Client: What is the target?

Consultant: An SCP domain-containing protein from the fungus Coemansia, or possibly one domain of it. The structures and outcomes we discuss are all computational predictions, not measurements.

Client: The target sequence is: MYIYYTLLFFTASVVTAVVSSDTQYDLLYSLYTMRQLQGSDVKALWSSDAANASAQALAMIINAVHFEQSALPVAIDVGSSQALVSFGSDITSALQLWSSDSASTKAIIQPKYTTTGLGNSGQYWVLVLSTN

The starting minibinder is: MEELEEKIKEKIKAFKEKVEKLLAENGYELPEEVEKEADKIADEVAEEMAKNPGSLSEEDKEEAVEFALEILLKMIALEIKRKRQ

In silico complex, binder last:
């Protein structure tokens, strides 16, 4: 039975997580720094396998449909989570765009988020923020 | 397993219908290239399943796809609004 496992995204996410451990560390450090500027109530984010899988799935789909890069960055609420979408040749470029975007910065610093995930496909980058 | 595949196909179908409705309400049509890419993604996903069975729960996979499709629908809506400014 060939099921959605398929979901190429999950396989890529697992590989990305292993290959990008330095990238994940740099991300988490940058997010912590941004959140610390907002006050004592804002805690560091934890990496989550579920958030990584979701971020990677979105990044792969956005890349496959060639979503318009001039429409990025964006911050999108879904349920108790938010997805931030950016573009760049590396994580540093993507973070610079998120840091200069007020909606993205507001999402990153929200105290309610405790977990995060990162996905990348081509030049598209997705950061998921969640209350789990 | 056949059940999960059917659930994802239903989600993709529902997503395509939502996008078509959103575009039509704004005087657009879904580009054929985008529709072909969605089909290509479905084919690539099925092929990858055949190669790499069984590392994540079926529920996690379904949730990731649903999350991604919901986000993409909202991104399309924002892009339409941006072009109408």
């Amino acid at each position: 039975m060939y099921i959605y496992y398929t979901l190429l995204f999950f396989t890529a996410s697992v590989v990305t997580a292993v290959v990008s451990s330095d990238t994940q560390y740099d991300l988490l450090y940058s997010l912590y720094t941004m959140r610390q500027l907002q006050g004592s109530d804002v805690k560091a984010l934890w990496s989550s396998d579920a958030a990584n899988a979701s971020a990677q799935a979105l990044a792969m789909i956005i890349n496959a449909v060639h979503f318009e890069q001039s429409a990025l960055p964006v911050a999108i609420d879904v349920g108790s989570s938010q997805a931030l979408v950016s573009f760049g040749s590396d994580i540093t470029s993507a973070l610079q765009l998120w840091s200069s975007d007020s909606a993205s910065t507001k999402a990153i610093i929200q105290p309610k988020y405790t977990t995060t995930g990162l996905g990348n496909s081509g030049q598209y980058w997705v950061l998921v923020l969640s209350t789990n | 397993m056949e059940e999960l595949e059917e659930k994802i196909k239903e989600k993709i179908k529902a997503f395509k219908e939502k996008v078509e409705k959103l575009l039509a309400e704004n005087g657009y049509e879904l580009p054929e290239e985008v529709e072909k890419e969605a089909d290509k993604i479905a084919d690539e996903v099925a092929e990858e399943m055949a190669k790499n069975p069984g590392s994540l729960s079926e529920e996690d996979k379904e949730e990731a796809v649903e999350f991604a499709l919901e986000i993409l629908l909202k991104m399309i809506a924002l892009e339409i609004k941006r072009k109408r400014q």

Where does it sit?

Consultant: Its third helix lies across a largely hydrophobic patch of target helix and strand, including L58, F67, I76 and V78. Its first two helices touch the target's N-terminal segment. Each candidate is built on, and compared with, the best design so far, the incumbent.

Client: Take E58Q. Binder E58, in helix 3, has no steady target contact. Does binding get better or worse?

Consultant: Most likely neither. Q58 makes no steady contact either, so its charge appears unimportant, although the pose shifts. The starting design stays.

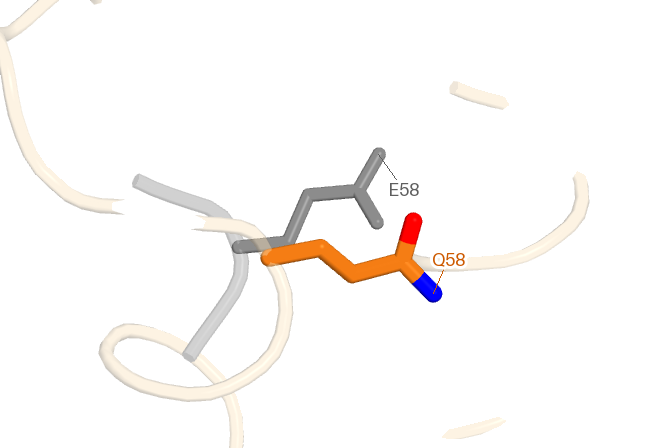
E58Q, with the old binder overlaid on the new pose and no target residue near enough to draw; close-ups show old side chains gray, new ones orange and target residues blue. The close-ups each come from a single predicted structure, whose polar contacts are dashed; the discussion ignores those that don't recur across predictions.

Client: Binder L78, in helix 3, rests against target I76. Say whether L78R raises predicted binding.

Consultant: It does, and this becomes the incumbent. R78 lies against target V74, the pose moves, and binder L69 reaches target I61. The gain may owe more to that repositioning than to arginine itself.

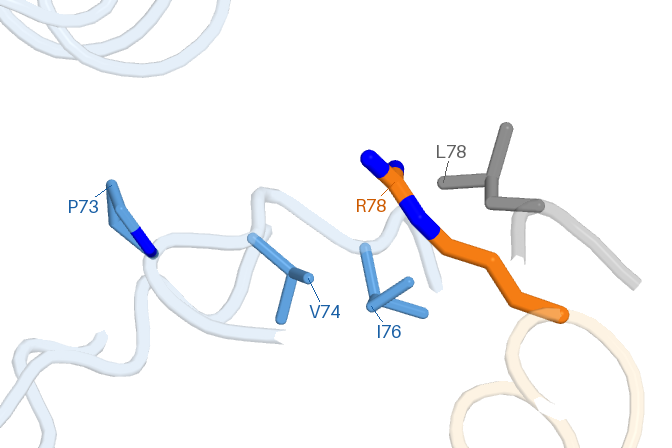
L78R with target P73, V74 and I76.

Client: Binder F67, in helix 3, touches target S54, V78, S81, A83 and V128. Up, down or flat for F67Y?

Consultant: Flat, by prediction, so we keep phenylalanine. Tyrosine hydrogen-bonds to target S81 but loses A83 and V128. The polar gain may just offset the lost packing.

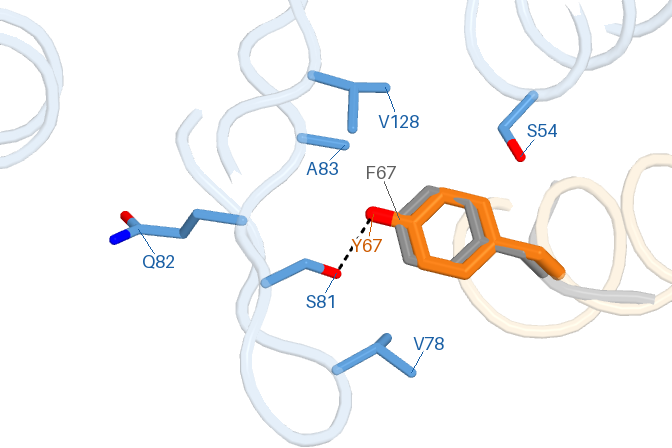
F67Y with target S54, V78, S81, A83 and V128.

Client: Binder E79, in helix 3, only grazes target F67, E68 and A71. How does E79Y compare with the incumbent?

Consultant: It is expected to bind about as well, and is not kept. The ring meets target I3, E68 and A71, but contacts elsewhere disappear, including binder M49 with target M60, perhaps cancelling the benefit.

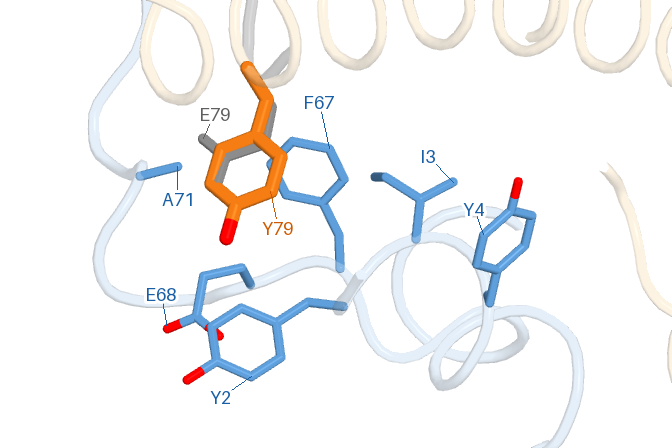
E79Y with target I3, F67, E68 and A71.

Client: Next are K16T and L72E together. Binder K16, in helix 1, has no steady contact; L72, in helix 3, touches target F67. Does the pair strengthen or weaken the complex?

Consultant: It weakens the modelled complex and is dropped. T16 stays off the target, E72 lies against target I61, and the pose shifts. A charge among hydrophobic side chains is a plausible cause, though neither substitution is tested alone.

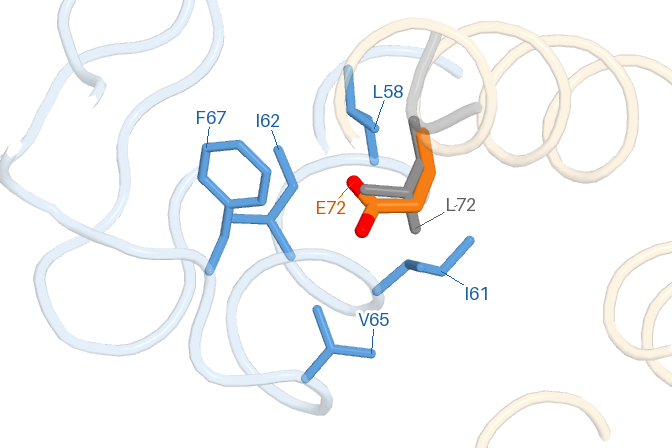
L72E with target L58, I61, I62, V65 and F67.

Client: Binder I71, in helix 3, nestles among target L58, I76, V78 and A83. Is binding better or worse with I71V?

Consultant: Better, most likely, making this the incumbent. Valine touches the same residues with one carbon fewer. It may fit the pocket more comfortably, but the contacts alone do not explain the gain.

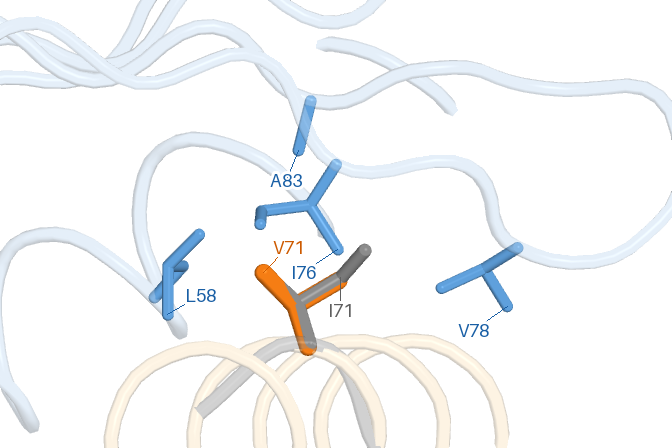
I71V with target L58, I76, V78 and A83.

Client: Now two loop substitutions, L30W and P53E. Binder L30 touches target Y4 and L8, while P53 has no steady partner in the incumbent. Do they raise binding?

Consultant: They don't; predicted binding is flat, and neither is kept. W30 moves to target L7, apparently trading one hydrophobic contact for another, and E53 finds no lasting partner.

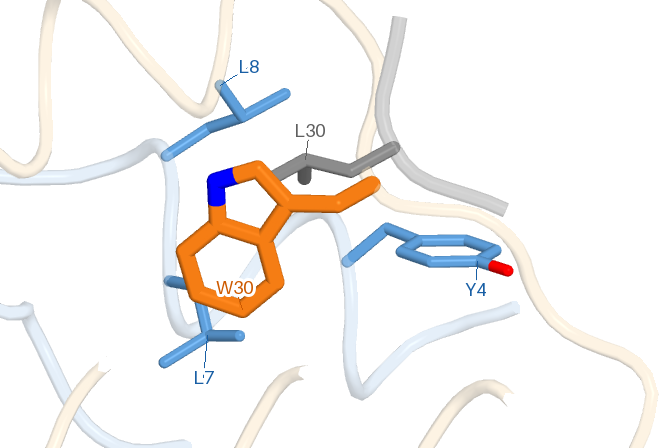
L30W with target Y4, L7 and L8.

Client: Consider K36R, in helix 2, with P53Y, in the loop after it. Neither old residue holds a steady target contact. Up, down or flat?

Consultant: Sharply up in the prediction, so both enter the incumbent. R36 stays off the target, while Y53 lies against target N52, A53 and Q56. The pose shifts: binder I41, V45 and E48 gain target A64, I61 and Q56, and several contacts with the target's N-terminal segment go. The broad ring may anchor the loop on the target helix, though this pair alone cannot assign the credit.

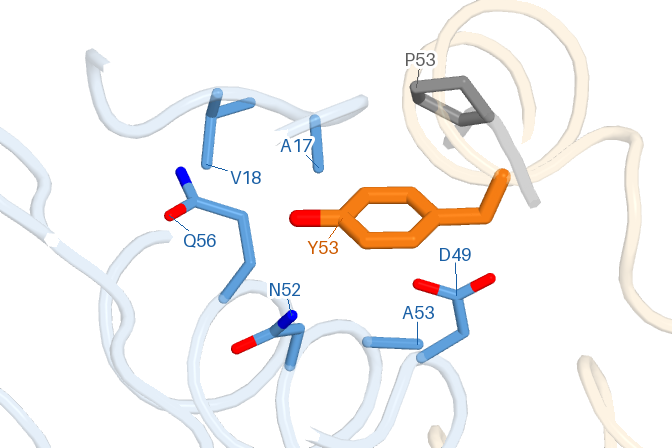
P53Y, with the old binder overlaid on the new pose, and target D49, N52, A53 and Q56.

Client: Binder N52, in helix 2, just brushes target A17 and V18. Describe how N52E binds.

Consultant: Much as the incumbent does, by prediction, so it is set aside. E52 has no steady contact, suggesting that the light touch contributes little.

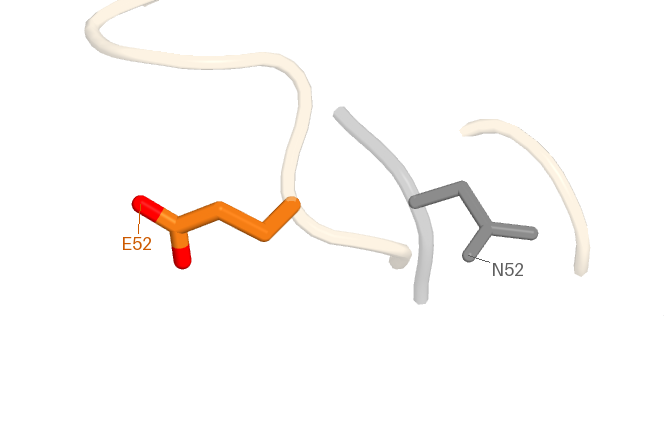
N52E, with the old binder overlaid on the new pose and no target residue near enough to draw.

Client: Binder R78 rests on target V74. Does R78Q strengthen or weaken the complex?

Consultant: Neither, as computed, and arginine stays. Glutamine only skims target V74 and I76, so the positive charge looks dispensable.

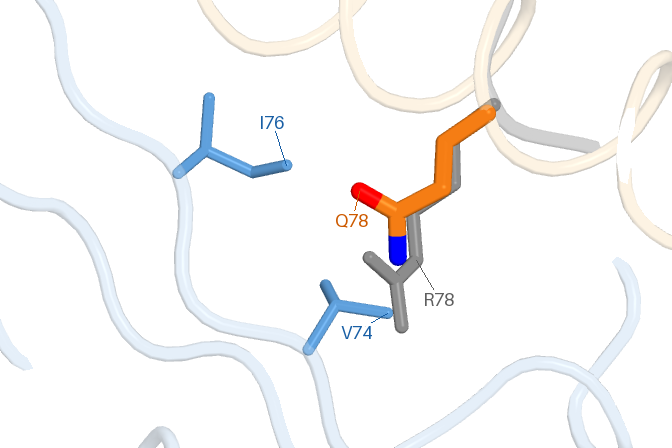
R78Q with target V74 and I76.

Client: Binder R82, in helix 3, hydrogen-bonds to target S70. Does R82V make binding worse or better?

Consultant: Most likely neither, and the incumbent stands. Valine loses touch with the target, while binder E79 picks up target A71. A hydrogen bond at the rim may be worth little because water competes for it.

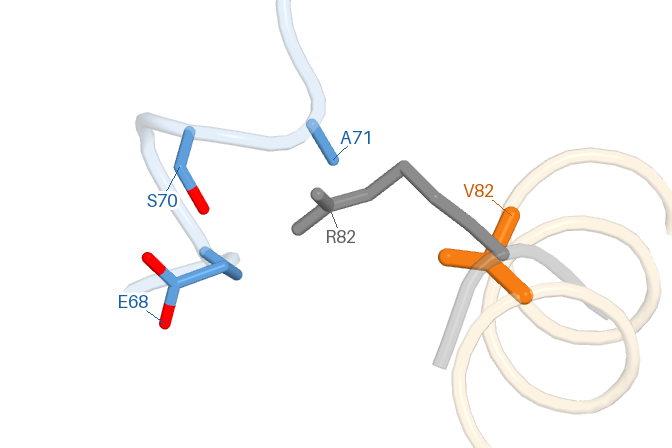
R82V with target E68, S70 and A71.

Client: Binder Y53 covers target N52, A53 and Q56. Say whether Y53P raises binding.

Consultant: It doesn't; it lowers predicted binding greatly, so tyrosine stays. Proline makes no steady contact, the pose shifts, and binder E48 and M49 lose target Q56 and A53. Since R36 is still present, this isolates tyrosine's importance and supports its role as an anchor.

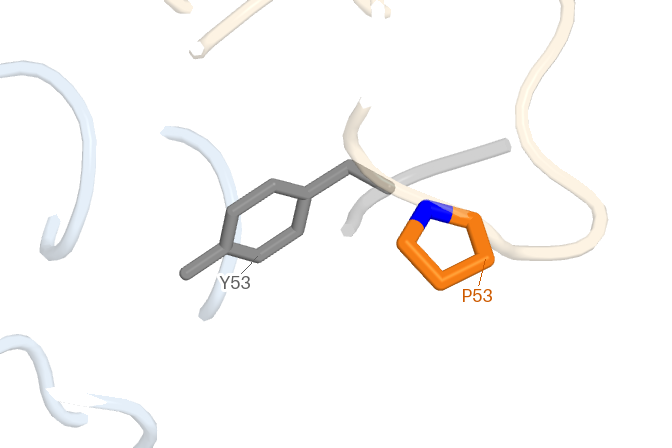
Y53P, with the old binder overlaid on the new pose and no target residue near enough to draw.

Client: Back to binder R78, against target V74. Up, down or flat for R78V?

Consultant: Flat in the model, and not adopted. Valine makes no steady contact here. With arginine, glutamine and valine comparable, the earlier gain plausibly comes from replacing leucine rather than from any particular new contact.

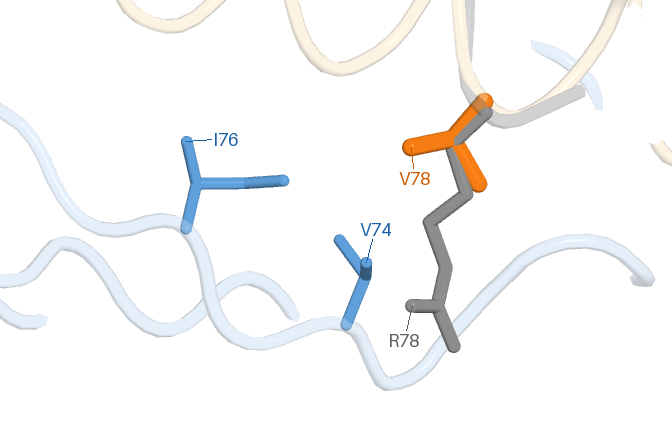
R78V with target V74 and I76.

Client: Next, L56V with L72H. Binder L56, in the loop, touches target D49 and A50, and binder L72 touches target F67. How does this candidate compare?

Consultant: It is predicted to bind far more weakly and is dropped. V56 touches target D49 and A53, H72 turns to target I61, and the pose shifts, costing binder V45, E48 and M49 contacts with the target helix. As with glutamate, a more polar residue at 72 loses target F67, but the shorter side chain at 56 could also be responsible.

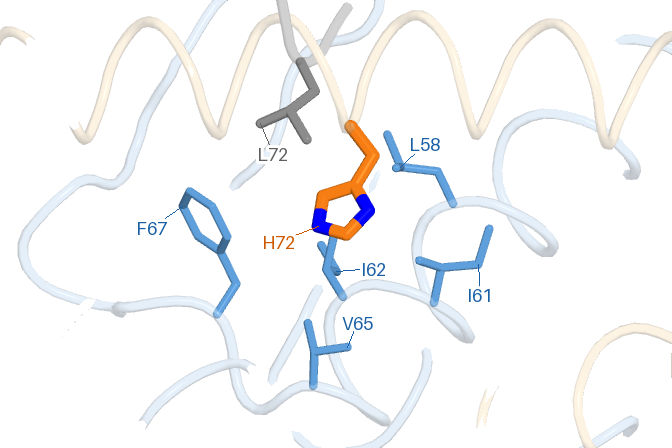
L72H with target L58, I61, I62, V65 and F67.

Client: Binder V34, in helix 2, meets target V65. Does V34I strengthen or weaken the complex?

Consultant: The prediction says neither, so valine remains. Isoleucine keeps the same partner, and its extra carbon seems to find nothing more to cover.

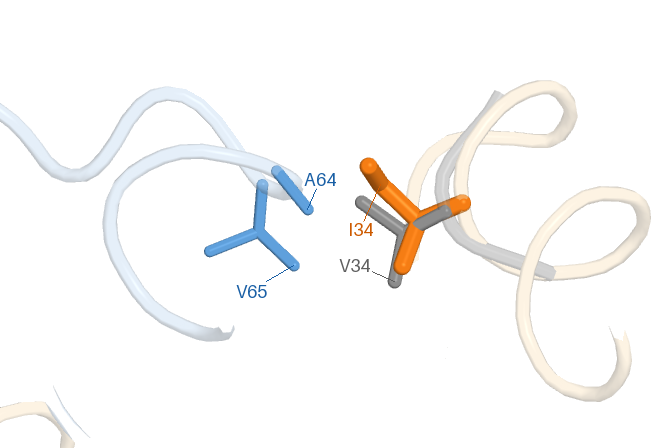
V34I with target A64 and V65.

Client: Binder I76, in helix 3, has only glancing contact with target F67. Better or worse with I76V?

Consultant: Most likely neither, leaving the incumbent in place. Valine grazes the same ring, so this position seems peripheral.

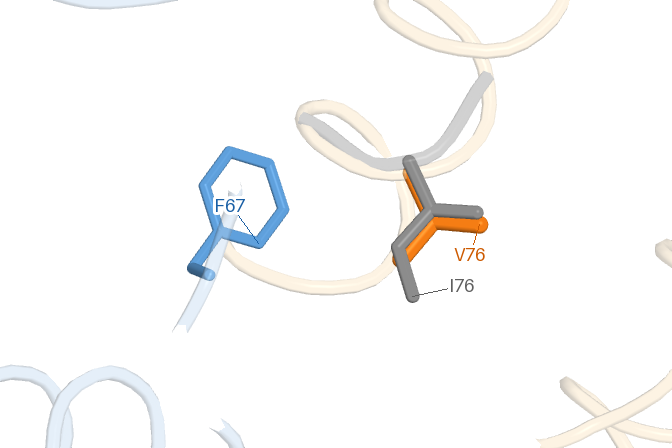
I76V with target F67.

Client: Take E48Q with L56R. Binder E48, in helix 2, lies against target Q56 and M60, and binder L56 against target D49 and A50. Do they raise binding?

Consultant: They don't; predicted binding falls steeply, and both are dropped. Q48 keeps target M60, reaches V14 and hydrogen-bonds to T16. R56 touches target A53 and hydrogen-bonds to the D49 backbone. But the pose shifts, binder Y53 loses target N52, and binder S55 loses its hydrogen bond to target D49. The new bonds apparently cannot make up for a displaced loop, though neither substitution can be blamed alone.

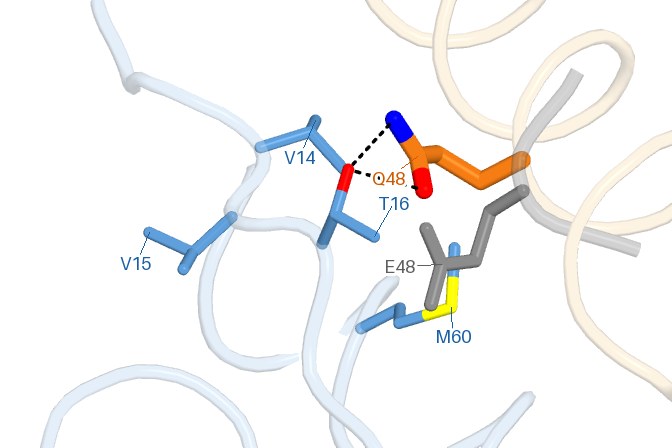
E48Q, with the old binder overlaid on the new pose, and target V14, T16 and M60.

Client: Which design is best overall?

Consultant: The one carrying K36R, P53Y, I71V and L78R. It is predicted to bind far better than the start, with a confidently modelled interface. Its sequence is: MEELEEKIKEKIKAFKEKVEKLLAENGYELPEEVEREADKIADEVAEEMAKNYGSLSEEDKEEAVEFALEVLLKMIAREIKRKRQ

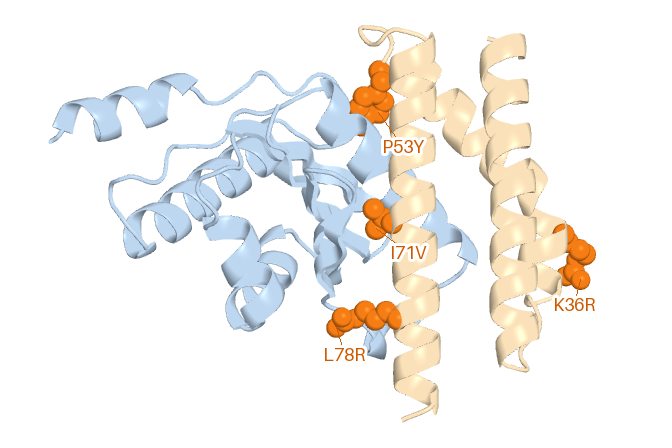
The final complex, with the target pale blue, the binder pale orange and side chains that differ from the start as orange spheres.

Client: What does this target want from a binder?

Consultant: The predictions favor a hydrophobic face on binder helix 3: an aromatic ring at 67 against target V78 and S81, valine rather than isoleucine at 71 among target L58, I76, V78 and A83, and L72 and M75 against target F67. They also favor tyrosine at 53, lying on the target helix at N52 and A53, flanked by binder E48 and L56.

Binder positions 34, 52, 58, 76, 79 and 82 tolerate the substitutions tried, and 78 accepts several alternatives to leucine. Avoid proline at 53, and be wary of polar residues at 72 or replacing L56, although that evidence comes only from paired substitutions. Added hydrogen bonds bring no predicted gain here when existing packing is lost.